The target was a DUF721 domain-containing protein from the Bacteroidota/Chlorobiota group.

Target sequence: MVLIDFRKHAKKQTTLHDEIGDLIGAIKKQKKERFDFWYLAVGEKIGKIAAPTFKKHGVLYVTVVNPVSRFELTRMKQEILEKVNGILDENKKLKDIIFK

Starting binder sequence: SLLEDEEDLELFRLLQRIIRILRRRQRNNPRIRRVYRRAIRLLRRFRETGNPDDAYKIVDIVVELLQ

Folding the sequences together gives this model.
Amino acid sequence: MVLIDFRKHAKKQTTLHDEIGDLIGAIKKQKKERFDFWYLAVGEKIGKIAAPTFKKHGVLYVTVVNPVSRFELTRMKQEILEKVNGILDENKKLKDIIFK
Amino acid sequence: SLLEDEEDLELFRLLQRIIRILRRRQRNNPRIRRVYRRAIRLLRRFRETGNPDDAYKIVDIVVELLQ
Repeated sequence: MVLIDFRKHAKKQTTLHDEIGDLIGAIKKQKKERFDFWYLAVGEKIGKIAAPTFKKHGVLYVTVVNPVSRFELTRMKQEILEKVNGILDENKKLKDIIFK
Repeated sequence: SLLEDEEDLELFRLLQRIIRILRRRQRNNPRIRRVYRRAIRLLRRFRETGNPDDAYKIVDIVVELLQ
């Protein structure tokens, strides 16, 4: 019987990274996906100039890169809201979108 | 103020699982204990404010610890 390779056995020890890695990955995935609905609804062009920052009490707050675009998107608010709500599950539908 | 969004609740639950692991490991490691105590304060603040930035800060300090 050949000698046991202790280098491989030492590398199998459970580390803090081994215990937590999947949880960190799940959080990063959830962060990345949390606002996917926005980009699906408005597309890449609007998505480059307007990004959601947070949601509170059914209101989505969206930061816009410049005041002209903010005014234009605000005028389109109802159309955008309808597109977004068309993607969202019933229990996640927005009451309003605020461009800031 | 309270965590009402399903995404925020899911994030809170995932962070609780991380904190339970840190709680077990902090007893024998002062570096882990410092991160654990900071993570608890950030999680409490996240629960109270609903601001996910505090939750993501926990991830940042835990990732730094894992180096």

All structures and effects on binding were computed with a model rather than measured.

## Candidate 1

With I21T and N29S, predicted affinity was retained from the starting design, which remained the current lead. In binder helix 1, Thr21 lay against target Glu19 and Ile20 as isoleucine had, suggesting that a smaller β-branched side chain sufficed there. Binder loop position 29 had no persistent contact with the target as either asparagine or serine.

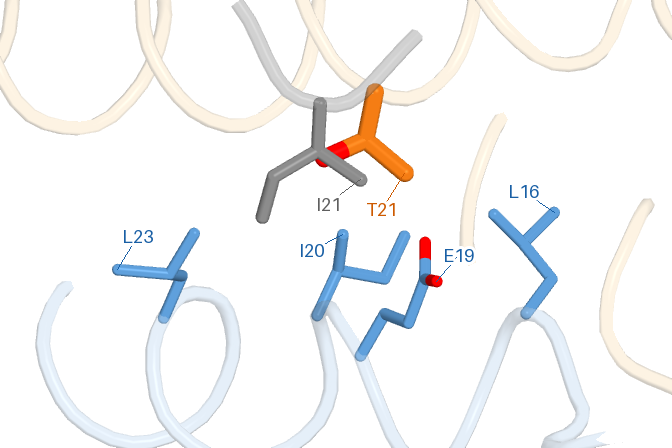
I21T beside target Leu16, Glu19, Ile20 and Leu23, with the old side chain gray, the new one orange and target residues blue. Here and below, any dashes link polar atoms that lie close in one sampled model; the text goes by what most predictions agree on, which may be fewer bonds.

## Candidate 2

L15V, I21T, N29S and D54F together moved predicted binding neither up nor down, and none was kept. Shortening binder Leu15 to valine left only a glancing contact with target Ile27. Thr21 and Ser29 behaved as before, and position 54 in binder helix 3 stayed off the interface. Target Arg34 lost its salt bridge to binder Asp5 but gained contact with binder Pro52. Close packing at position 15 appeared dispensable.

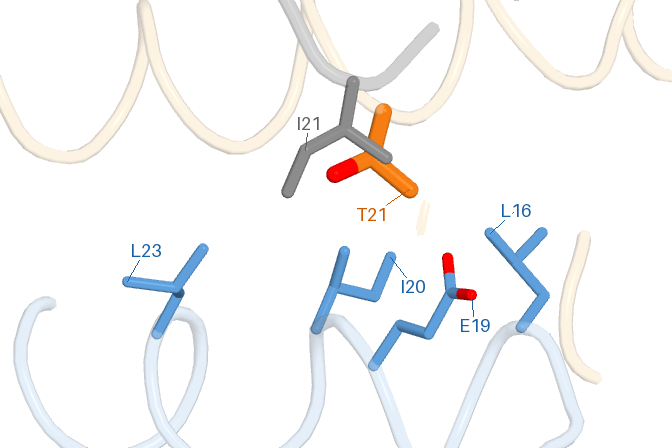
I21T with target Leu16, Glu19, Ile20 and Leu23.

## Candidate 3

Versus the current lead, the candidate carrying E7S, E10L, L15Q and L66I was predicted to bind far worse and was discarded. It could not be placed reliably on the target, so its contacts were unknown. In the lead, binder Glu7 formed a salt bridge with target Lys92, which serine could not reproduce, while Glu10 only grazed target Gln30. Binder Leu15 covered target Ile27, and Leu66 met target Leu16 and His17. Lost charge pairing and altered hydrophobic packing were both plausible causes.

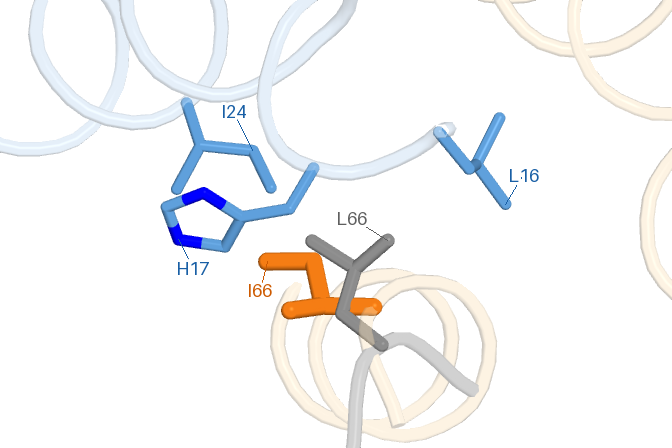
L66I with target Leu16, His17 and Ile24, the variant overlaid on the earlier design's pose.

## Candidate 4

L11F and I18L, both in binder helix 1, were predicted to destabilize the complex and were not kept. Phe11 still touched target Ile27, and Leu18 added target Ile24 to the existing contacts with Ile20 and Leu23. However, binder Leu15 lost target Ile27, binder Leu22 lost target Leu16, and the salt bridge from binder Asp5 to target Arg34 disappeared. The bulkier ring or the changed branching may have disturbed how the helix sat on this hydrophobic surface.

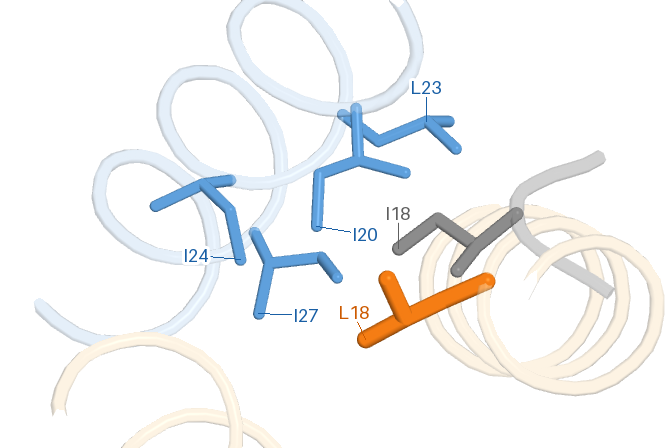
I18L with target Ile20, Leu23, Ile24 and Ile27.

## Candidate 5

With E6P, E10R, I21T and Y56F, predicted affinity stayed about level, and the lead was unchanged. Binder position 6 remained clear of the target, position 10 still only brushed target Gln30, and Thr21 preserved the isoleucine's contacts. In binder helix 3, Phe56 rested against target Ile27 and Lys31 as tyrosine had, so the hydroxyl seemed unnecessary. Binder Asp5 and Glu7 lost interactions with target Arg34, and binder Ile32 lost target Leu16, without an evident net cost.

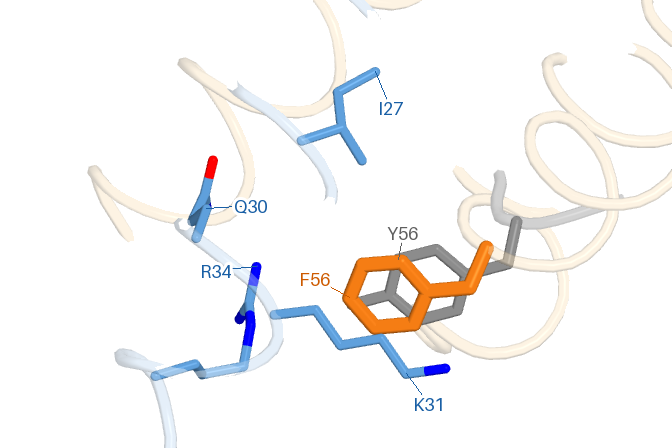
Y56F with target Ile27, Gln30, Lys31 and Arg34.

## Candidate 6

L11F, L15R, R17P and R25K sent predicted binding sharply downward and were rejected. The model found no dependable arrangement of the complex. In the lead, binder Leu11 and Leu15 contacted target Ile27, Arg17 lay along target Leu23, and Arg25 met target Thr15 and Leu16 while pairing with Glu19. Lysine conserved the charge at position 25, but arginine brought a charge beside a hydrophobic surface, and proline could have broken helix 1 midway. No single cause was isolated.

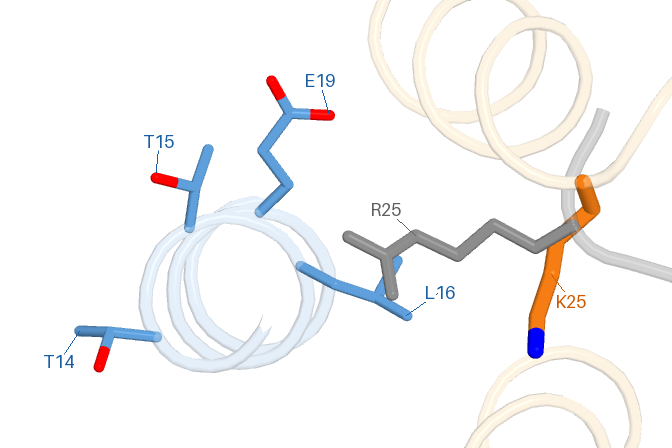
R25K with target Thr14, Thr15, Leu16 and Glu19.

## Candidate 7

The combination of D5Y, E6D, L14F and R17K was predicted to bind about as well as the current lead and did not replace it. In the binder's N-terminal loop, Tyr5 gave up the aspartate's salt bridges to target Arg34 and Lys55 and merely skimmed Lys55. Position 6 stayed out of contact. Binder Phe14 kept target Ala26 and Ile27, and Lys17 kept target Leu23. The Asp5 salt bridges were apparently not essential, although another substitution could have offset their loss.

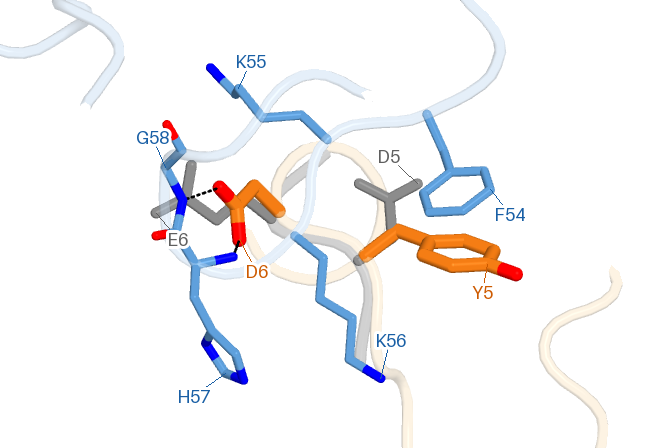
D5Y and E6D with target Phe54, Lys55, Lys56, His57 and Gly58, the old binder overlaid on the new pose.

## Candidate 8

E4D, E7D, L15A and I40V were predicted to stabilize the complex, and all were carried forward in the new lead. Whereas binder Glu4 had hardly reached target His57, Asp4 lay against it and hydrogen-bonded to its side chain and backbone. Binder Asp7 kept the backbone hydrogen bond with target Gln30 and the salt bridge to Lys92, and exchanged packing against Arg34 for a salt bridge to Lys55. Binder Asp5 also settled against Lys55.

Ala15 retained little contact with target Ile27, and position 40 in binder helix 2 remained outside the interface. The shorter acidic side chains may have fitted this basic patch better, though their effects were not separated from the rest.

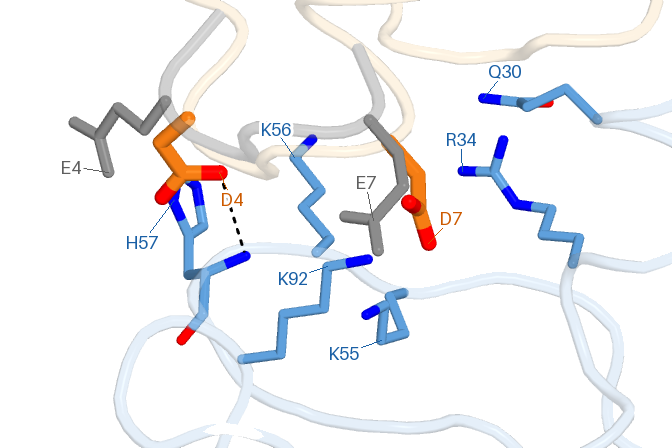
E7D and E4D with target Gln30, Arg34, Lys55, Lys56, His57 and Lys92.

## Candidate 9

With D7E and Y56F, predicted affinity was essentially that of the current lead, which was retained. Binder Glu7 kept the backbone hydrogen bond with target Gln30 but lost the salt bridges to Lys55 and Lys92. Phe56 again matched tyrosine against target Ile27 and Lys31. Binder Asp5 lost its pairing with target Arg34 and its packing against Lys55, while binder Pro52 gained target Phe54. The contacts did not clearly explain why these losses cost so little.

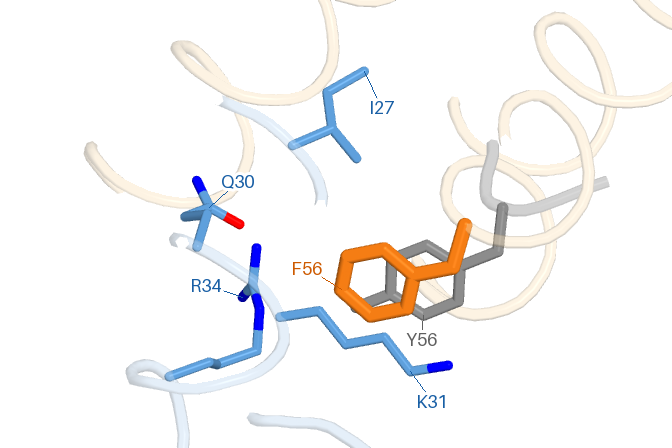
Y56F with target Ile27, Gln30, Lys31 and Arg34.

## Candidate 10

For D5P, L22I, R24Y and L66N, the predicted direction of binding was downward, and the candidate was dropped. The binder shifted on the target. Pro5 lost the salt bridges to target Arg34 and Lys55, Ile22 lost target Leu16 and Ile20, and polar Asn66 lost target Leu16 and His17. Tyr24 contacted Leu16 instead of pairing with target Glu19.

Binder Arg25 also came away from target Thr14, Thr15 and Glu19. New contacts, including a salt bridge from binder Arg17 to Glu19, apparently did not compensate for the disruption around Leu16.

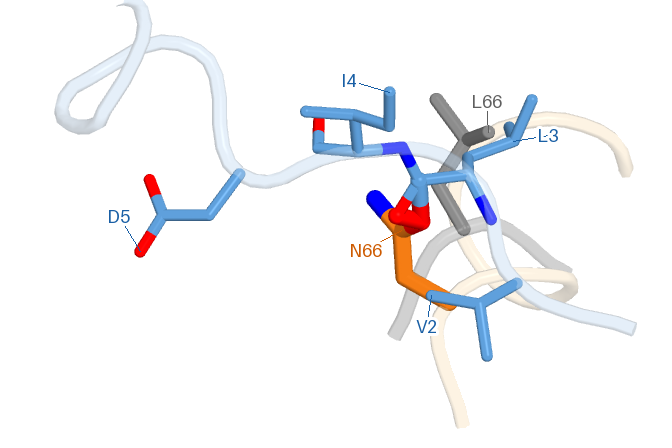
L66N with target Val2, Leu3, Ile4 and Asp5, the old binder overlaid on the new pose.

## Candidate 11

Versus the current lead, E6P with Y56F was predicted to bind better, and this candidate became the lead. Binder Glu6 had only grazed target Asn91, whereas Pro6 nestled against Asn91 and Lys92. Phe56 kept target Ile27 and Lys31. Binder Asp5 lost its salt bridge to target Arg34, and binder Ile32 lost target Leu16.

Proline is well accommodated at the start of a helix, and its new contacts offered a plausible explanation. Both substitutions had appeared in candidate 5 without benefit, but Pro6 had not reached the target there, suggesting that any gain depended on the surrounding sequence.

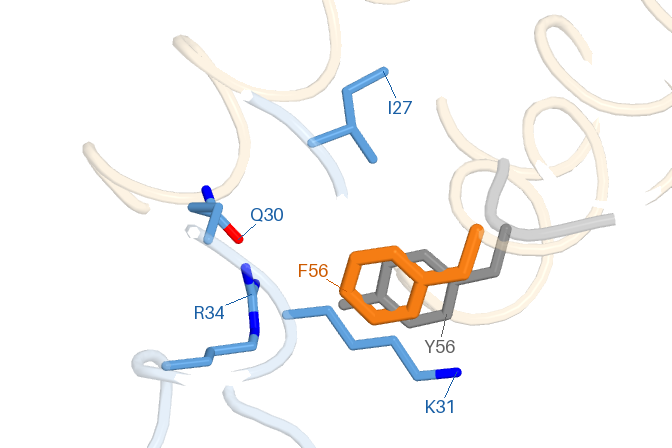
Y56F with target Ile27, Gln30, Lys31 and Arg34.

## Candidate 12

L2M, L11F, R17I and L22Y were predicted to destabilize the complex severely and were discarded. No trustworthy binding geometry emerged. In the lead, binder Leu2 only skirted target His57, but Leu11 contacted target Ile27, Arg17 contacted target Leu23, and Leu22 contacted target Leu16 and Ile20. Aromatic rings at positions 11 and 22 may have crowded surfaces that suited leucine. L11F had also occurred in unfavorable candidates 4 and 6, though never alone.

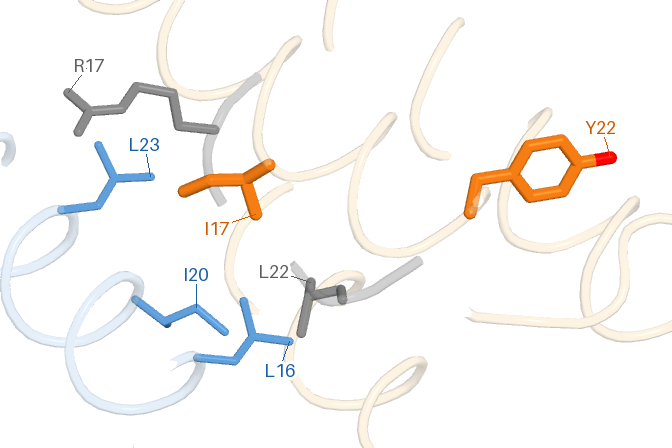
R17I and L22Y with target Leu16, Ile20 and Leu23.

## Candidate 13

With S1D and D4I, predicted affinity diminished, and the current lead stood. Binder Asp1 lost the serine's faint contacts with target Lys56 and His57. Ile4, lacking a polar side chain, lost the hydrogen bonds to His57. Nearby, binder Pro6 left target Lys92 and Asp7 lost its backbone hydrogen bond with target Gln30, although binder Ile32 regained target Leu16. The pattern suggested a general loosening of the binder's N-terminal segment.

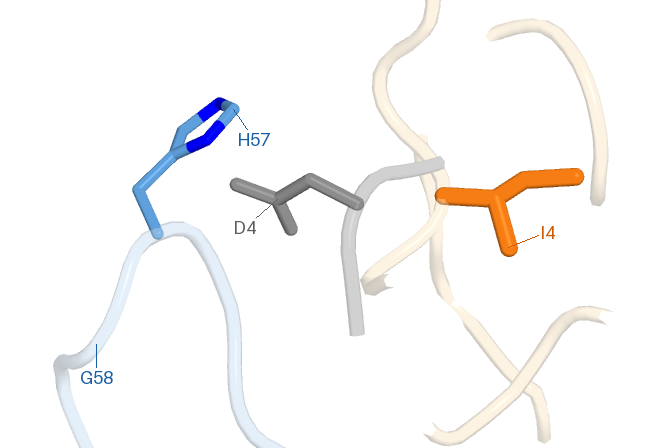
D4I with target His57 and Gly58.

## Candidate 14

L2N, D53N, F56W and L65I moved predicted binding strongly upward, and all entered the new lead. Binder Trp56 exchanged the phenylalanine's contact with target Ile27 for one with Arg34, kept Lys31, and hydrogen-bonded to Gln30. An indole offers both a broad face for long basic side chains and a hydrogen-bond donor that phenylalanine lacks.

Binder Asn2 stayed at the fringe of target His57, Asn53 newly brushed target Thr53, and Ile65 met target Leu16 as leucine had. Binder Asp5 and Asp7 both gained salt bridges to target Arg34, while Asp7 lost target Lys55 and Asp4 lost its hydrogen bonds to His57. Reorganization around Trp56 and Arg34 was the likeliest explanation, although no substitution was tested separately.

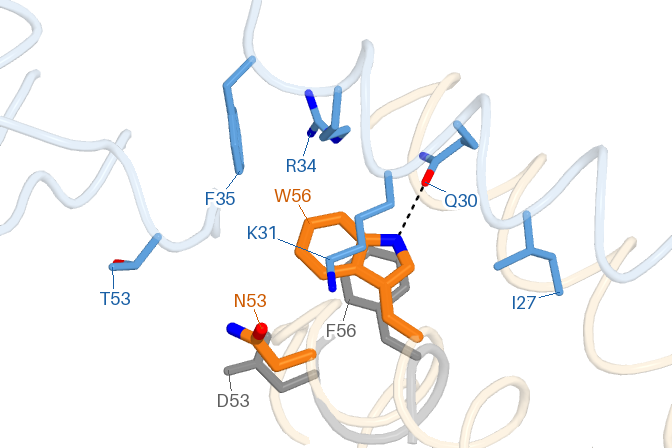
F56W and D53N with target Ile27, Gln30, Lys31, Arg34, Phe35 and Thr53.

## Candidate 15

The candidate with D4Y and L14I was predicted to bind far worse than the current lead and was set aside. Binder Tyr4 lay against target His57, which aspartate had only grazed, and Ile14 added target Leu23 to Ala26 and Ile27. Binder Pro52 also reached target Arg34, but Asp5 and Asp7 both lost their salt bridges to it. The added packing may have come at the expense of that charge network.

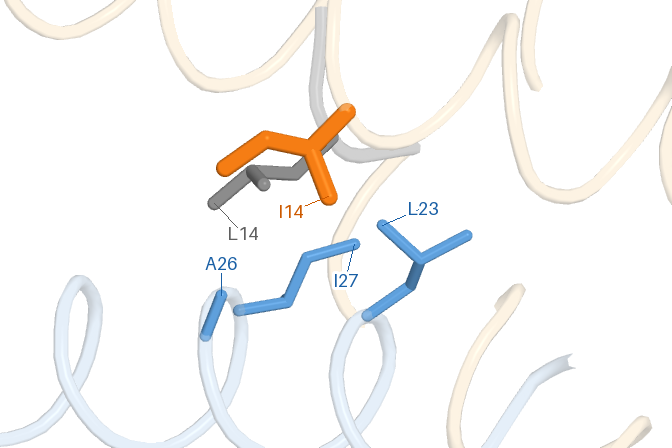
L14I with target Leu23, Ala26 and Ile27.

## Candidate 16

D7E, R17Y, L22F and P52I were predicted to destabilize the complex greatly, and none was adopted. Binder Glu7 kept the salt bridges to target Arg34 and Lys92 but lost the backbone hydrogen bond with Gln30. Tyr17 retained target Leu23, and Phe22 added target Ile20 to Leu16. Ile52 traded target Phe54 for Arg34, Phe35 and Thr53, forming a backbone hydrogen bond with the last.

Elsewhere, binder Asp4 regained a hydrogen bond to the backbone of target His57, while Pro6 lost target Lys92, Arg25 lost its hydrogen bond to target Thr15, and Ile32 lost target Leu16. This mixture of gains and losses did not account for so large a decline.

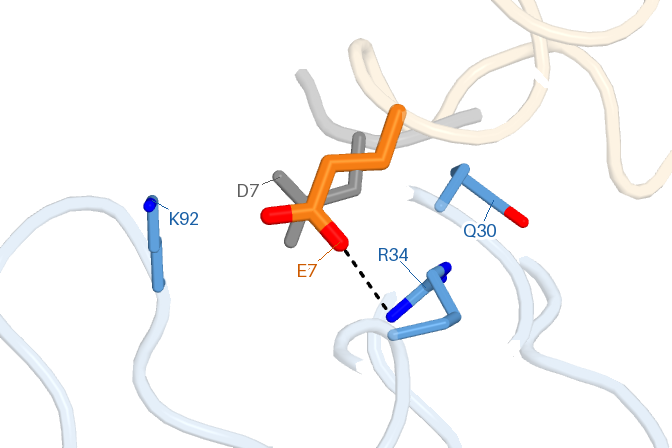
D7E with target Gln30, Arg34 and Lys92.

## Candidate 17

With D7E, E48R, W56F and I65L, predicted affinity fell far below that of the current lead, which was kept. Binder Phe56 returned to target Ile27 and Lys31, giving up Arg34 and the hydrogen bond to Gln30. Glu7 retained only its backbone hydrogen bond with Gln30. Position 48 in binder helix 2 stayed off the interface, and Leu65 kept target Leu16.

Binder Asp5 lost its Arg34 salt bridge and Lys55 packing, and Pro6 lost target Lys92, although Pro52 gained Arg34. The result was consistent with Trp56 and Asp7 jointly supporting the network around Arg34.

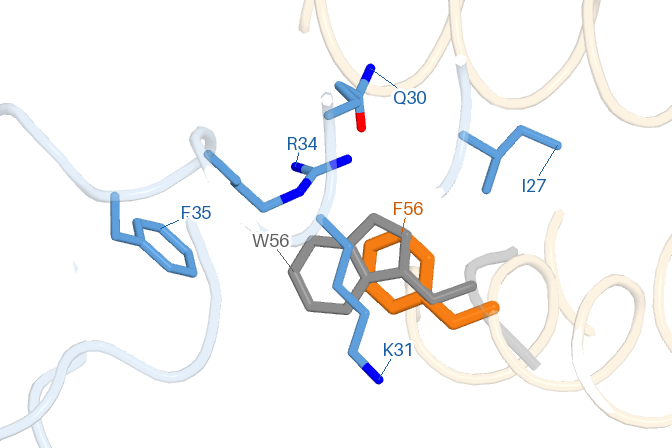
W56F with target Ile27, Gln30, Lys31, Arg34 and Phe35.

## Final design and target preferences

Candidate 14 was the best design overall, with a confidently modelled interface and far better predicted binding than the start. It carried L2N, E4D, E6P, E7D, L15A, I40V, D53N, Y56W and L65I.

Final binder sequence: SNLDDPDDLELFRLAQRIIRILRRRQRNNPRIRRVYRRAVRLLRRFRETGNPNDAWKIVDIVVEILQ

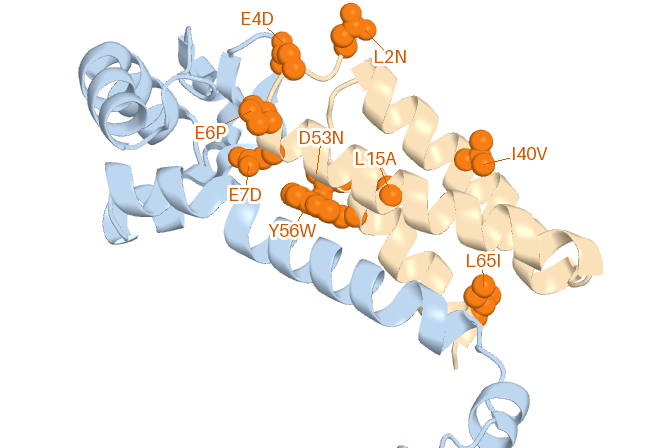
The whole final complex, with the target pale blue, the binder pale orange and side chains differing from the start shown as orange spheres.

The predictions favored aliphatic coverage of target Leu16, Ile20, Leu23, Ile24 and Ile27, supplied by binder Leu11, Leu14, Ile18, Ile21 and Leu22 in helix 1, Ile32 in helix 2, and Val59, Val62, Val63, Ile65 and Leu66 in helix 3. At one end, binder Arg24 and Arg25 complemented target Glu19. At the other, the favored arrangement placed aspartates at binder positions 5, 7 and 8 against target Arg34, Lys55 and Lys92, with Pro6 beside Lys92 and Trp56 spanning Gln30, Lys31 and Arg34. Smaller side chains were tolerated at binder positions 15 and 21.

The predictions disfavored candidates with phenylalanine at binder position 11, replacements for Leu22 or Leu66, isoleucine or tyrosine at position 4, or proline within the middle of helix 1, although each was tested only alongside other substitutions. Added packing was not favored when the salt bridges around target Arg34 were lost with it.